# Reshaping a minibinder for a Bacillus RNA 2',3'-cyclic phosphodiesterase

The target is a Bacillus RNA 2',3'-cyclic phosphodiesterase, an enzyme that opens cyclic phosphates at RNA ends. Its binding site combines strands and loops, with aromatic, polar and positively charged side chains.

Target sequence: MSHHYFFAVPLPPRTKKVIKEKCDQLSNILPFHKWVHIEDYHITLAFLGGIELAKVEQAILEMSSPLQKLTPFSLSLHSFGTFGKPSQPRIFWVGIEKNQFLHQTRSIVFESCEKVGFQLETRPFSPHITVARKWRGTENFDSHLLKEAELSDNFIVDRVVLYQTHLDRIPKYEVIETITFNK

Starting binder, 70 residues: LILQYRGKNHYEAEEAVDDYSPKSTATLRRLRAYALRKALELEARGDDEAAYSRYAFTYNTADLILSARQ

Predicted complex (target, then binder):
């Protein structure tokens, strides 16, 4: 059975609600093809795709001790952004204010996966929460449409999860493993 | 069968799933078979890792969707 897997920072329910409420307002004026379900919001740390089960188990063993030594830390949401052609975005996302501890967390996960043989993509880490995909507006995307779209919230990161993707349901992500930081 | 590839991130993988999902099962089976054949040819040559990765990614994406339809 083929499934996609990825390591991520999960979001607390309150933060998901803050994002969802703003996305509901924006969906009235931003014709994206698909808006992400509230329960599927996350920050991806490492995308594995299809997996070899033994490699995933080895990666979890490698990352568990260093992650468990981390102290929980706060993240702050930043303004919306896009990936892809600016006039025809492919991805619409909520940004994360720069945070050295998030980058440290990602480095532990990424390096643990590569050490056990995963061949991950090498572009710089750009932390974000995807909220919509594929611009379908008849006019070009214009970021001035976001003038009332400020987000302000923060939350504690205290764990990393392994998600499994289920294409036959919504919400589509299931937590398979959890690695909790030191309190 | 899972083929290893390089150079795709999570949103690119999700986008490919969205692009392929409207295709018929018959179309996806043809795409999967074609991508596998091309990936194996390129692996045997060993001279174009980028092309190999593109076909391996295509194969894995089609296979993922077909598996979910079973």
């Amino acid at each position: 059975m083929s499934h996609h897997y990825f390591f991520a920072v999960p979001l607390p329910p309150r933060t998901k609600k803050v994002i969802k409420e703003k996305c509901d307002q924006l969906s009235n004026i931003l014709p994206f093809h698909k808006w992400v379900h509230i329960e599927d919001y996350h920050i991806t740390l490492a995308f594995l795709g299809g997996i070899e089960l033994a490699k995933v188990e080895q990666a979890i063993l490698e990352m568990s001790s260093p992650l468990q030594k981390l102290t929980p830390f706060s993240l702050s949401l930043h303004s919306f952004g896009t990936f892809g052609k600016p006039s025809q975005p492919r991805i619409f996302w909520v940004g994360i204010e720069k945070n050295q501890f998030l980058h440290q967390t990602r480095s532990i996960v990424f390096e643990s996966c590569e050490k056990v043989g995963f061949q991950l993509e090498t572009r710089p880490f750009s932390p974000h929460i995807t909220v919509a995909r594929k611009w379908r507006g008849t006019e070009n995307f214009d970021s001035h449409l976001l003038k009332e779209a400020e987000l302000s919230d923060n939350f504690i990161v205290d764990r990393v999860v392994l998600y499994q993707t289920h294409l036959d349901r919504i919400p589509k992500y299931e937590v398979i493993e959890t690695i909790t930081f030191n309190k | 069968l899972i083929l290893q590839y390089r150079g795709k991130n999570h949103y690119e993988a999700e986008e490919a799933v969205d692009d392929y999902s409207p295709k018929s099962t018959a179309t996806l089976r043809r795409l999967r078979a074609y991508a596998l054949r091309k990936a194996l040819e390129l692996e045997a040559r060993g001279d174009d890792e980028a092309a190999y990765s593109r076909y391996a990614f295509t194969y894995n994406t089609a296979d993922l969707i077909l598996s979910a339809r079973q």

Nothing here is measured in a lab: structures and outcomes alike come from computer prediction. Each variant carries replacements in the binder and is compared with the template, the best design so far.

## E14D and L64A

Problem: Binder E14, in helix 1, forms salt bridges with target R133 and K172 and a hydrogen bond with Y173. Binder L64, in helix 3, rests against target S2, H3, H4 and L167. What happens when both are shortened?

Solution: Binding is predicted to weaken sharply, and no reliable pose emerges. Aspartate may fall short of glutamate's partners, though the replacements are not separated here.

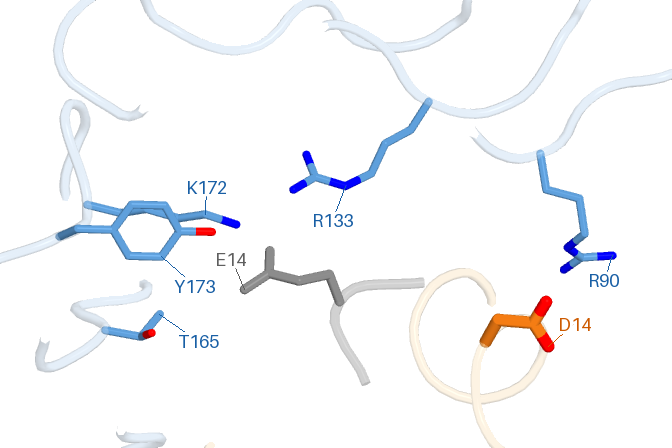
E14D, laid onto the earlier pose, near target R133, K172 and Y173, with the old side chain gray, the new one orange and target residues blue. Here and below, any dashes link polar atoms that lie close in one sampled model; the text follows the consensus of the predictions, so the two can differ.

## E15K and A68K

Problem: Binder E15, in helix 1, pairs with target R90, while binder A68, in helix 3, touches target L167. How do lysines fare here?

Solution: They are predicted to weaken binding greatly, leaving the binder's placement uncertain. Possibly K15 repels target R90, or K68 suits its nonpolar neighbor poorly.

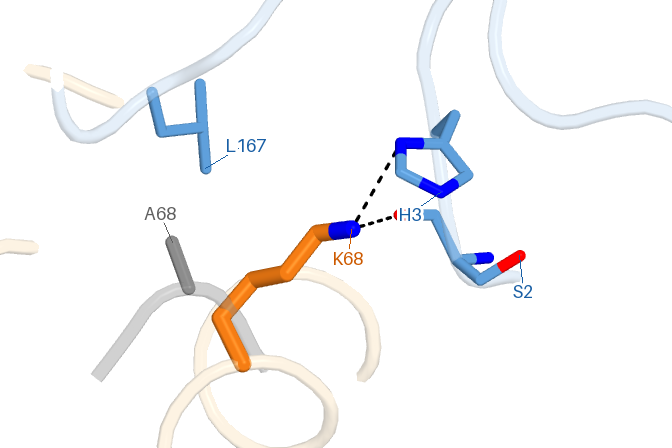
A68K near target S2, H3 and L167.

## H10S, Y11V and L64Q

Problem: In helix 1, binder H10 nestles against target F6, T44 and F47, hydrogen-bonding to T44, and binder Y11 meets target F83 and I91. Binder L64 lies by the target's N-terminus and L167. What follows from smaller residues at 10 and 11 and a polar one at 64?

Solution: A large weakening is predicted, with no dependable pose. Serine may leave the space beside the target's phenylalanines unfilled, but any of the replacements could contribute.

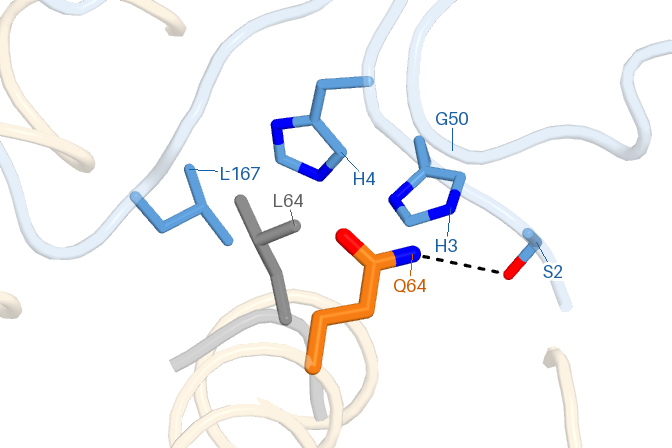
L64Q near target S2, H3, H4 and L167.

## N9D, E15R and A68F

Problem: Binder loop residue N9 touches target E121, binder E15 pairs with target R90, and binder A68 meets target L167. What do altered charges and an added ring do?

Solution: This variant is predicted to weaken binding. Binder D9 gains a salt bridge to target R123, and F68 spreads over target H166, L167 and D168. However, D9 sits near like-charged target E121 and R15 near target R90, while binder D18 loses its bridge to target K34. Repulsion plausibly outweighs the gains.

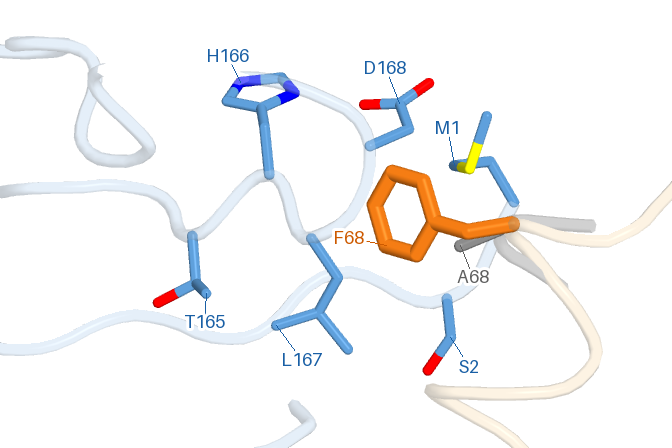
A68F near target H166, L167 and D168.

## K8Y and E43Q

Problem: Binder loop residue K8 only grazes target F47, E121 and R123. Binder E43, in helix 2, has no lasting target contact. Does removing their charges matter?

Solution: The pair is predicted to strengthen binding and enters the template. The backbone of Y8 hydrogen-bonds to target E121, while Q43 stays off the interface. The loop may settle better, though neither replacement is tested alone.

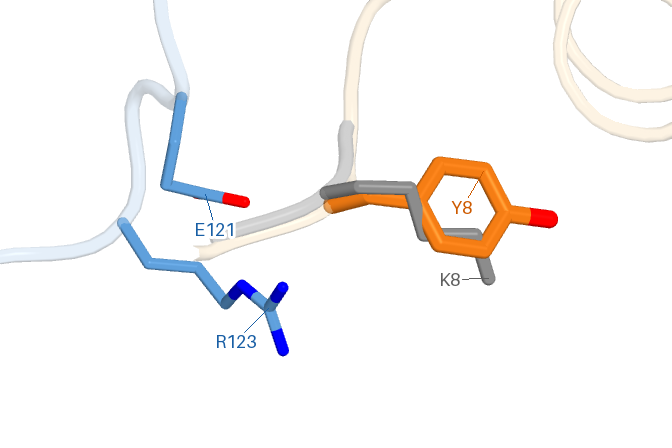
K8Y near target E121 and R123.

## G7N

Problem: The backbone of binder loop residue G7 hydrogen-bonds to target R123. What does adding a side chain do?

Solution: Weaker binding is predicted. N7 hydrogen-bonds to the backbones of target F47, L48 and Q119, but the R123 bond disappears, as does binder R6's contact with target Q119. Glycine probably permits a loop shape that asparagine disturbs.

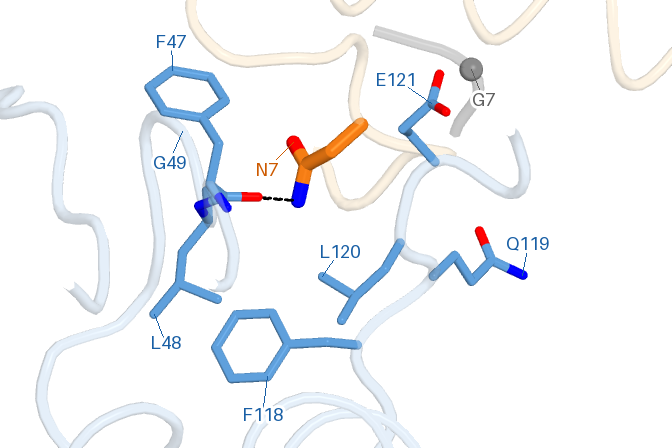
G7N, with the old binder laid onto the new pose, near target F47, L48 and Q119.

## Y11D

Problem: Binder Y11 lays its ring against target F83 and I91. How does a short acid compare?

Solution: It is predicted to strengthen binding greatly and joins the template. D11 keeps the I91 contact and hydrogen-bonds to target H128 and T130. Next door, binder H10 gains hydrogen bonds to target H42 and Y173. The carboxylate seems to satisfy polar groups that the ring left unused, perhaps seating helix 1 better.

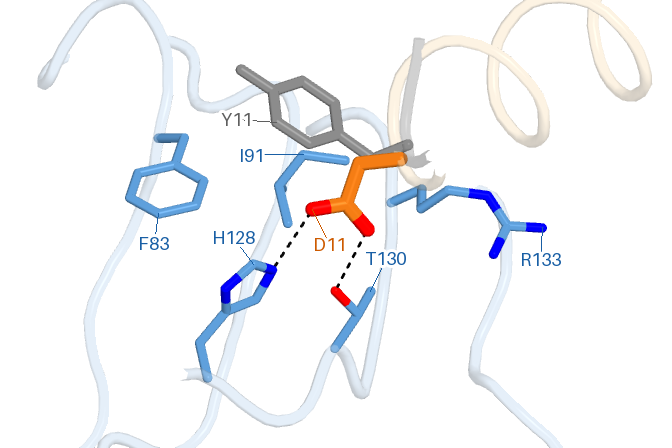
Y11D near target F83, I91, H128 and T130.

## N60G and A62L

Problem: In helix 3, binder N60 brushes target H4, and binder A62 makes no persistent target contact. What comes of shrinking one and enlarging the other?

Solution: Binding is predicted to strengthen, so both are carried forward. The G60 backbone hydrogen-bonds to target H4, and binder A68 regains contact with target L167, although binder L64 and S67 lose contacts near the target's N-terminus. L62 remains off the interface. Glycine may allow a closer approach, or leucine may steady the fold.

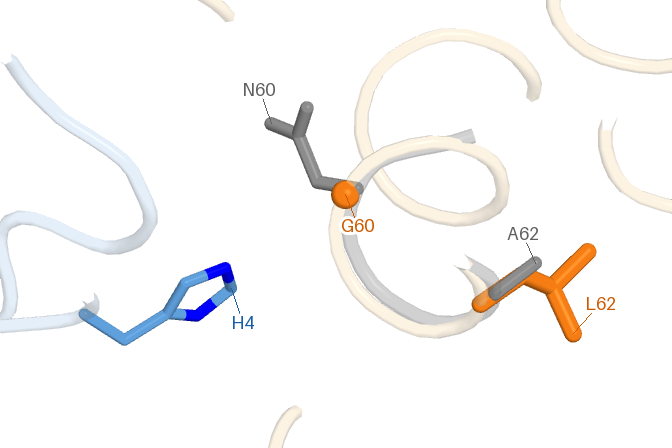
N60G and A62L, with target H4.

## Y55H

Problem: Binder Y55, in helix 3, has no regular contact with the target. Does histidine make a difference?

Solution: Predicted binding is essentially unchanged, and the template keeps tyrosine. H55 also stays clear of the target, which likely explains the indifference.

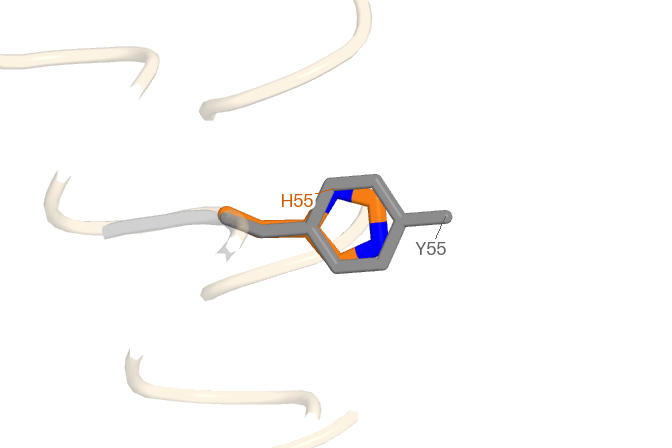
Y55H, with no target residue close enough to draw.

## Q4E, D11Y and A13S

Problem: Binder loop residue Q4 skims target I51, K55, G117 and Q119. Binder D11 bonds to target H128 and T130, and binder A13, in helix 1, touches target F47. How does this combination fare?

Solution: It is predicted to weaken binding. E4 gains a salt bridge to target K55 and S13 keeps the F47 contact, but Y11 trades the hydrogen bonds for contact with target F83. That reversal is the likeliest cause, given the effect of Y11D alone.

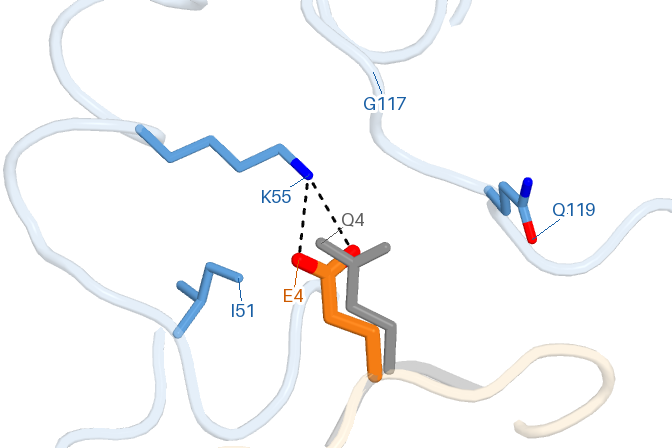
Q4E near target I51, K55, G117 and Q119.

## E12D, A13S and E15S

Problem: Along helix 1, binder E12 pairs with target R123 but lies near like-charged E121. Binder A13 touches target F47, and binder E15 bridges to target R90 and contacts I91. What do these small polar replacements do?

Solution: Together they are predicted to strengthen binding, and the template takes all three. D12 keeps the R123 bridge without crowding target E121, S13 still meets F47, and binder G7 gains a backbone hydrogen bond with target L120. S15 gives up the R90 bridge, which appears dispensable. Reduced repulsion may help, though the credit cannot be divided.

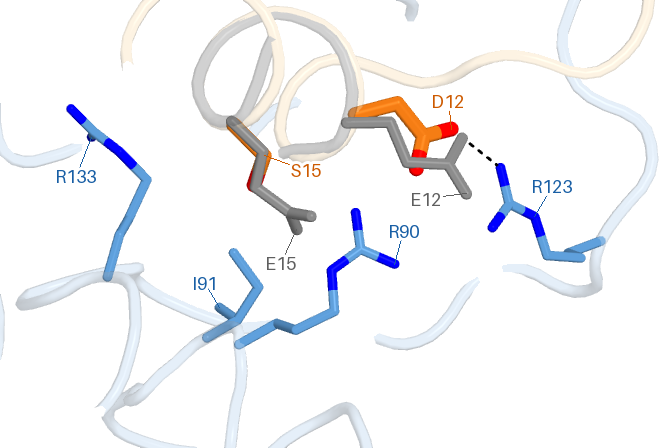
E15S and E12D near target R90, I91, R123 and R133.

## N9I, L64F and A68D

Problem: Binder N9 now hydrogen-bonds to target E121. Binder L64 touches target H4 and L167, and binder A68 also meets L167. What is the effect of changing all three?

Solution: The prediction is for much weaker binding, without a trustworthy pose. Isoleucine's side chain cannot hydrogen-bond, phenylalanine adds bulk, and aspartate puts charge beside a leucine. Any of these could be responsible.

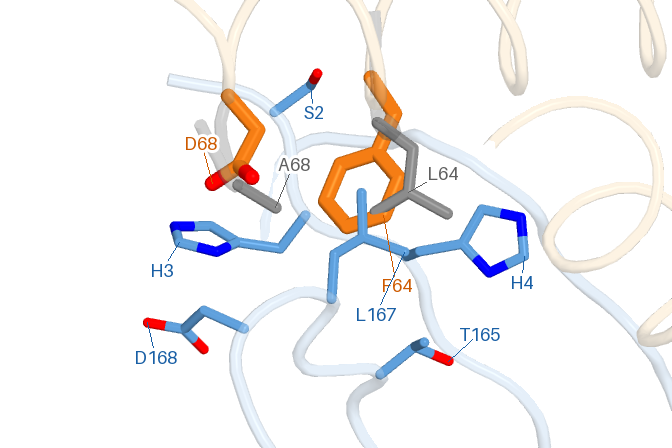
L64F and A68D near target H4, L167 and D168.

## I2A and D11S

Problem: Binder loop residue I2 lies against target S2, I51 and E52, and binder D11 bonds to target H128 and T130. How do smaller side chains perform?

Solution: They are predicted to weaken binding. A2 retains only target I51, and S11 touches target I91 without the hydrogen bonds. Binder H10 also loses its bond to target H42, while the S15 backbone gains one to target R90. Losing the carboxylate probably matters, although alanine may contribute.

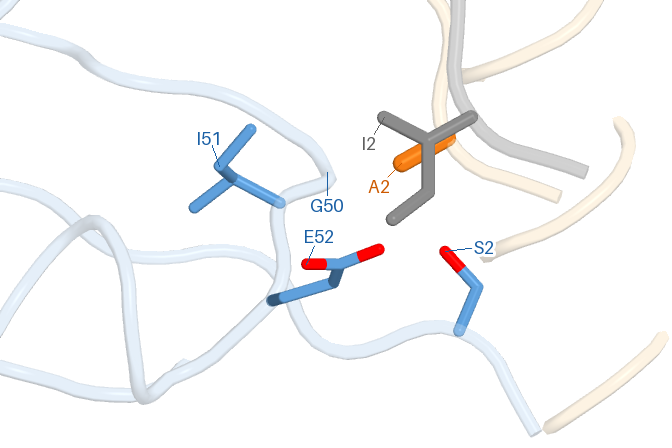
I2A near target S2, I51 and E52.

## D18N and L64Y

Problem: Binder D18, in helix 1, forms salt bridges with target K34 and R133, and binder L64 meets target H4 and L167. What happens with an amide at 18 and a ring at 64?

Solution: Binding is predicted to weaken. Y64 touches more of the target and hydrogen-bonds to its T165 backbone, but N18 loses its bridges. Target R133 also switches from binder E14 to D11. Disruption of this charged network may outweigh the added surface.

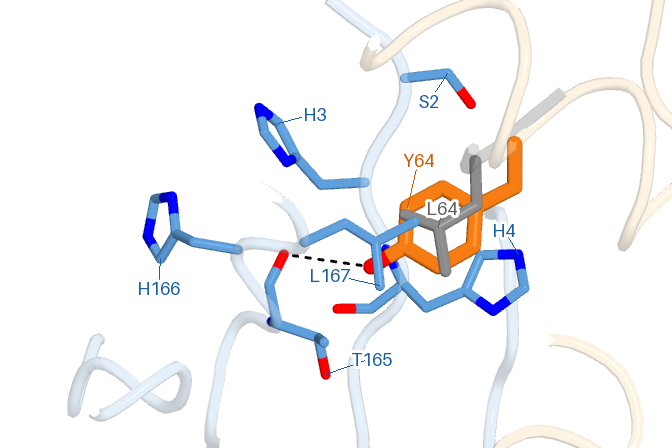
L64Y near target H4, T165 and L167.

## Q4H, D18S and D19N

Problem: Binder Q4 lightly contacts target I51, K55 and the loop around F118. In helix 1, binder D18 pairs with target K34 and R133, and binder D19 now pairs with target K134. What does this set of replacements do?

Solution: It is predicted to weaken binding severely. Binder H4, S18 and N19 merely graze target I51, H33 and K134, respectively, and binder G7 loses its bond to target L120. New hydrogen bonds from binder S15 and D63 apparently cannot offset removing neighboring acids from a positive patch.

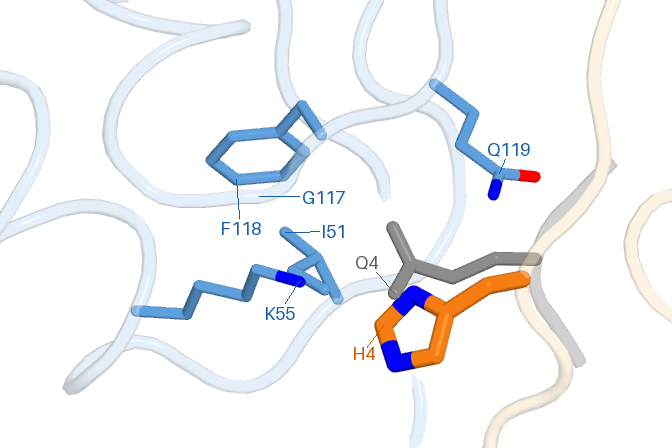
Q4H near target I51, K55, F118 and Q119.

## L64A

Problem: Binder L64 sits against target H4 and L167. What does trimming it alone do?

Solution: Little changes in predicted binding, and leucine stays. A64 keeps target H4 but loses L167, while binder D63 and S67 pick up contacts with target S2, perhaps compensating. This points to E14D as the main liability in the earlier pairing, although that template differed.

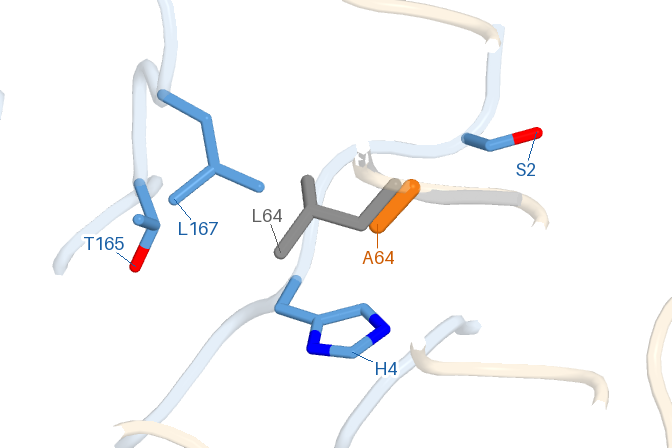
L64A near target H4 and L167.

## I2F and Y8E

Problem: Binder I2 contacts target S2, I51 and E52, while binder Y8 now only skirts target F47, E121 and R123. How do a ring at 2 and an acid at 8 fare?

Solution: Much weaker binding is predicted, and the pose becomes unreliable. F2 may be too bulky or E8 may repel target E121, but there are no dependable contacts to decide between them.

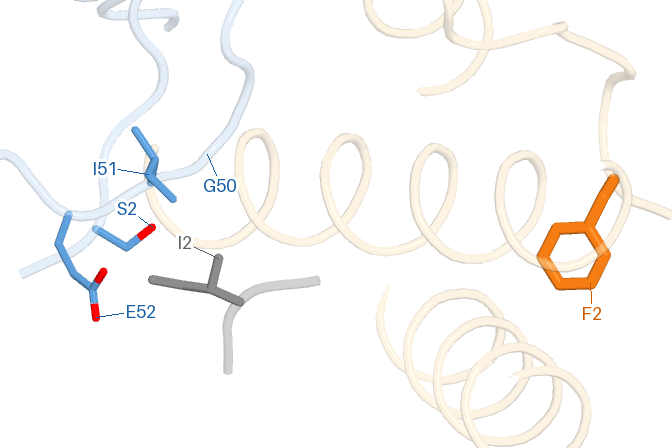
I2F, laid onto the earlier pose, near target S2, I51 and E52.

## I2V and H10Q

Problem: Binder I2 touches target S2, I51 and E52. Binder H10 fits against target F6 and F47 and hydrogen-bonds to H42, T44 and Y173. What do valine and glutamine change?

Solution: Predicted binding holds about level, and the template is retained. V2 keeps target I51, while Q10 still meets target F6, T44 and F47 and bonds to Y173. These contacts seem sufficient without the H42 and T44 hydrogen bonds.

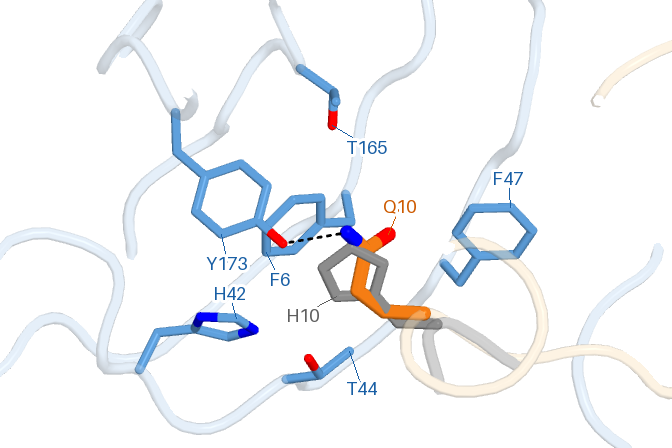
H10Q near target F6, H42, T44, F47 and Y173.

## The best design

The best design carries K8Y, Y11D, E12D, A13S, E15S, E43Q, N60G and A62L. It has a confidently modelled interface and is predicted to bind much more strongly than the starting binder.

Final sequence: LILQYRGYNHDDSESAVDDYSPKSTATLRRLRAYALRKALELQARGDDEAAYSRYAFTYGTLDLILSARQ

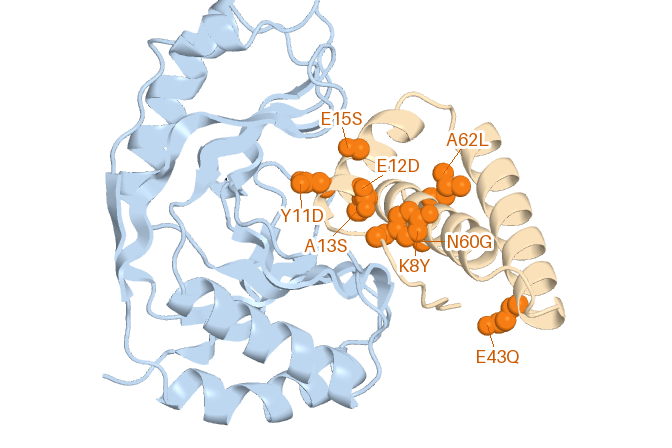
The whole final complex, with the target pale blue, the binder pale orange and side chains that differ from the start as orange spheres.

## What this target wants from a binder

The predictions favor an acidic helix 1. The clearest preference is aspartate at binder position 11, bonding to target H128 and T130. Evidence from combined replacements also supports D12 facing target R123, E14 reaching target R133, K172 and Y173, and D18 and D19 meeting target K34, R133 and K134. Position 10 appears to need a sizable polar residue, histidine or glutamine, against target F6 and F47. Small side chains suit 13 and 15.

In the preceding loop, the predictions favor glycine at 7 and are consistent with asparagine at 9 beside target E121 and isoleucine or valine at 2 against target I51. On helix 3, the favored design places G60 by target H4, with modest nonpolar residues at 64, 65 and 68 joining binder V17 around target L167.

The predictions argue against shortening E14, neutralizing D18 and D19, placing positive charge at 15 or acids at 8 and 9, and putting rings at 2, 64 or 68 or charge at 68. These cautions are tentative, since each comes from variants with several replacements.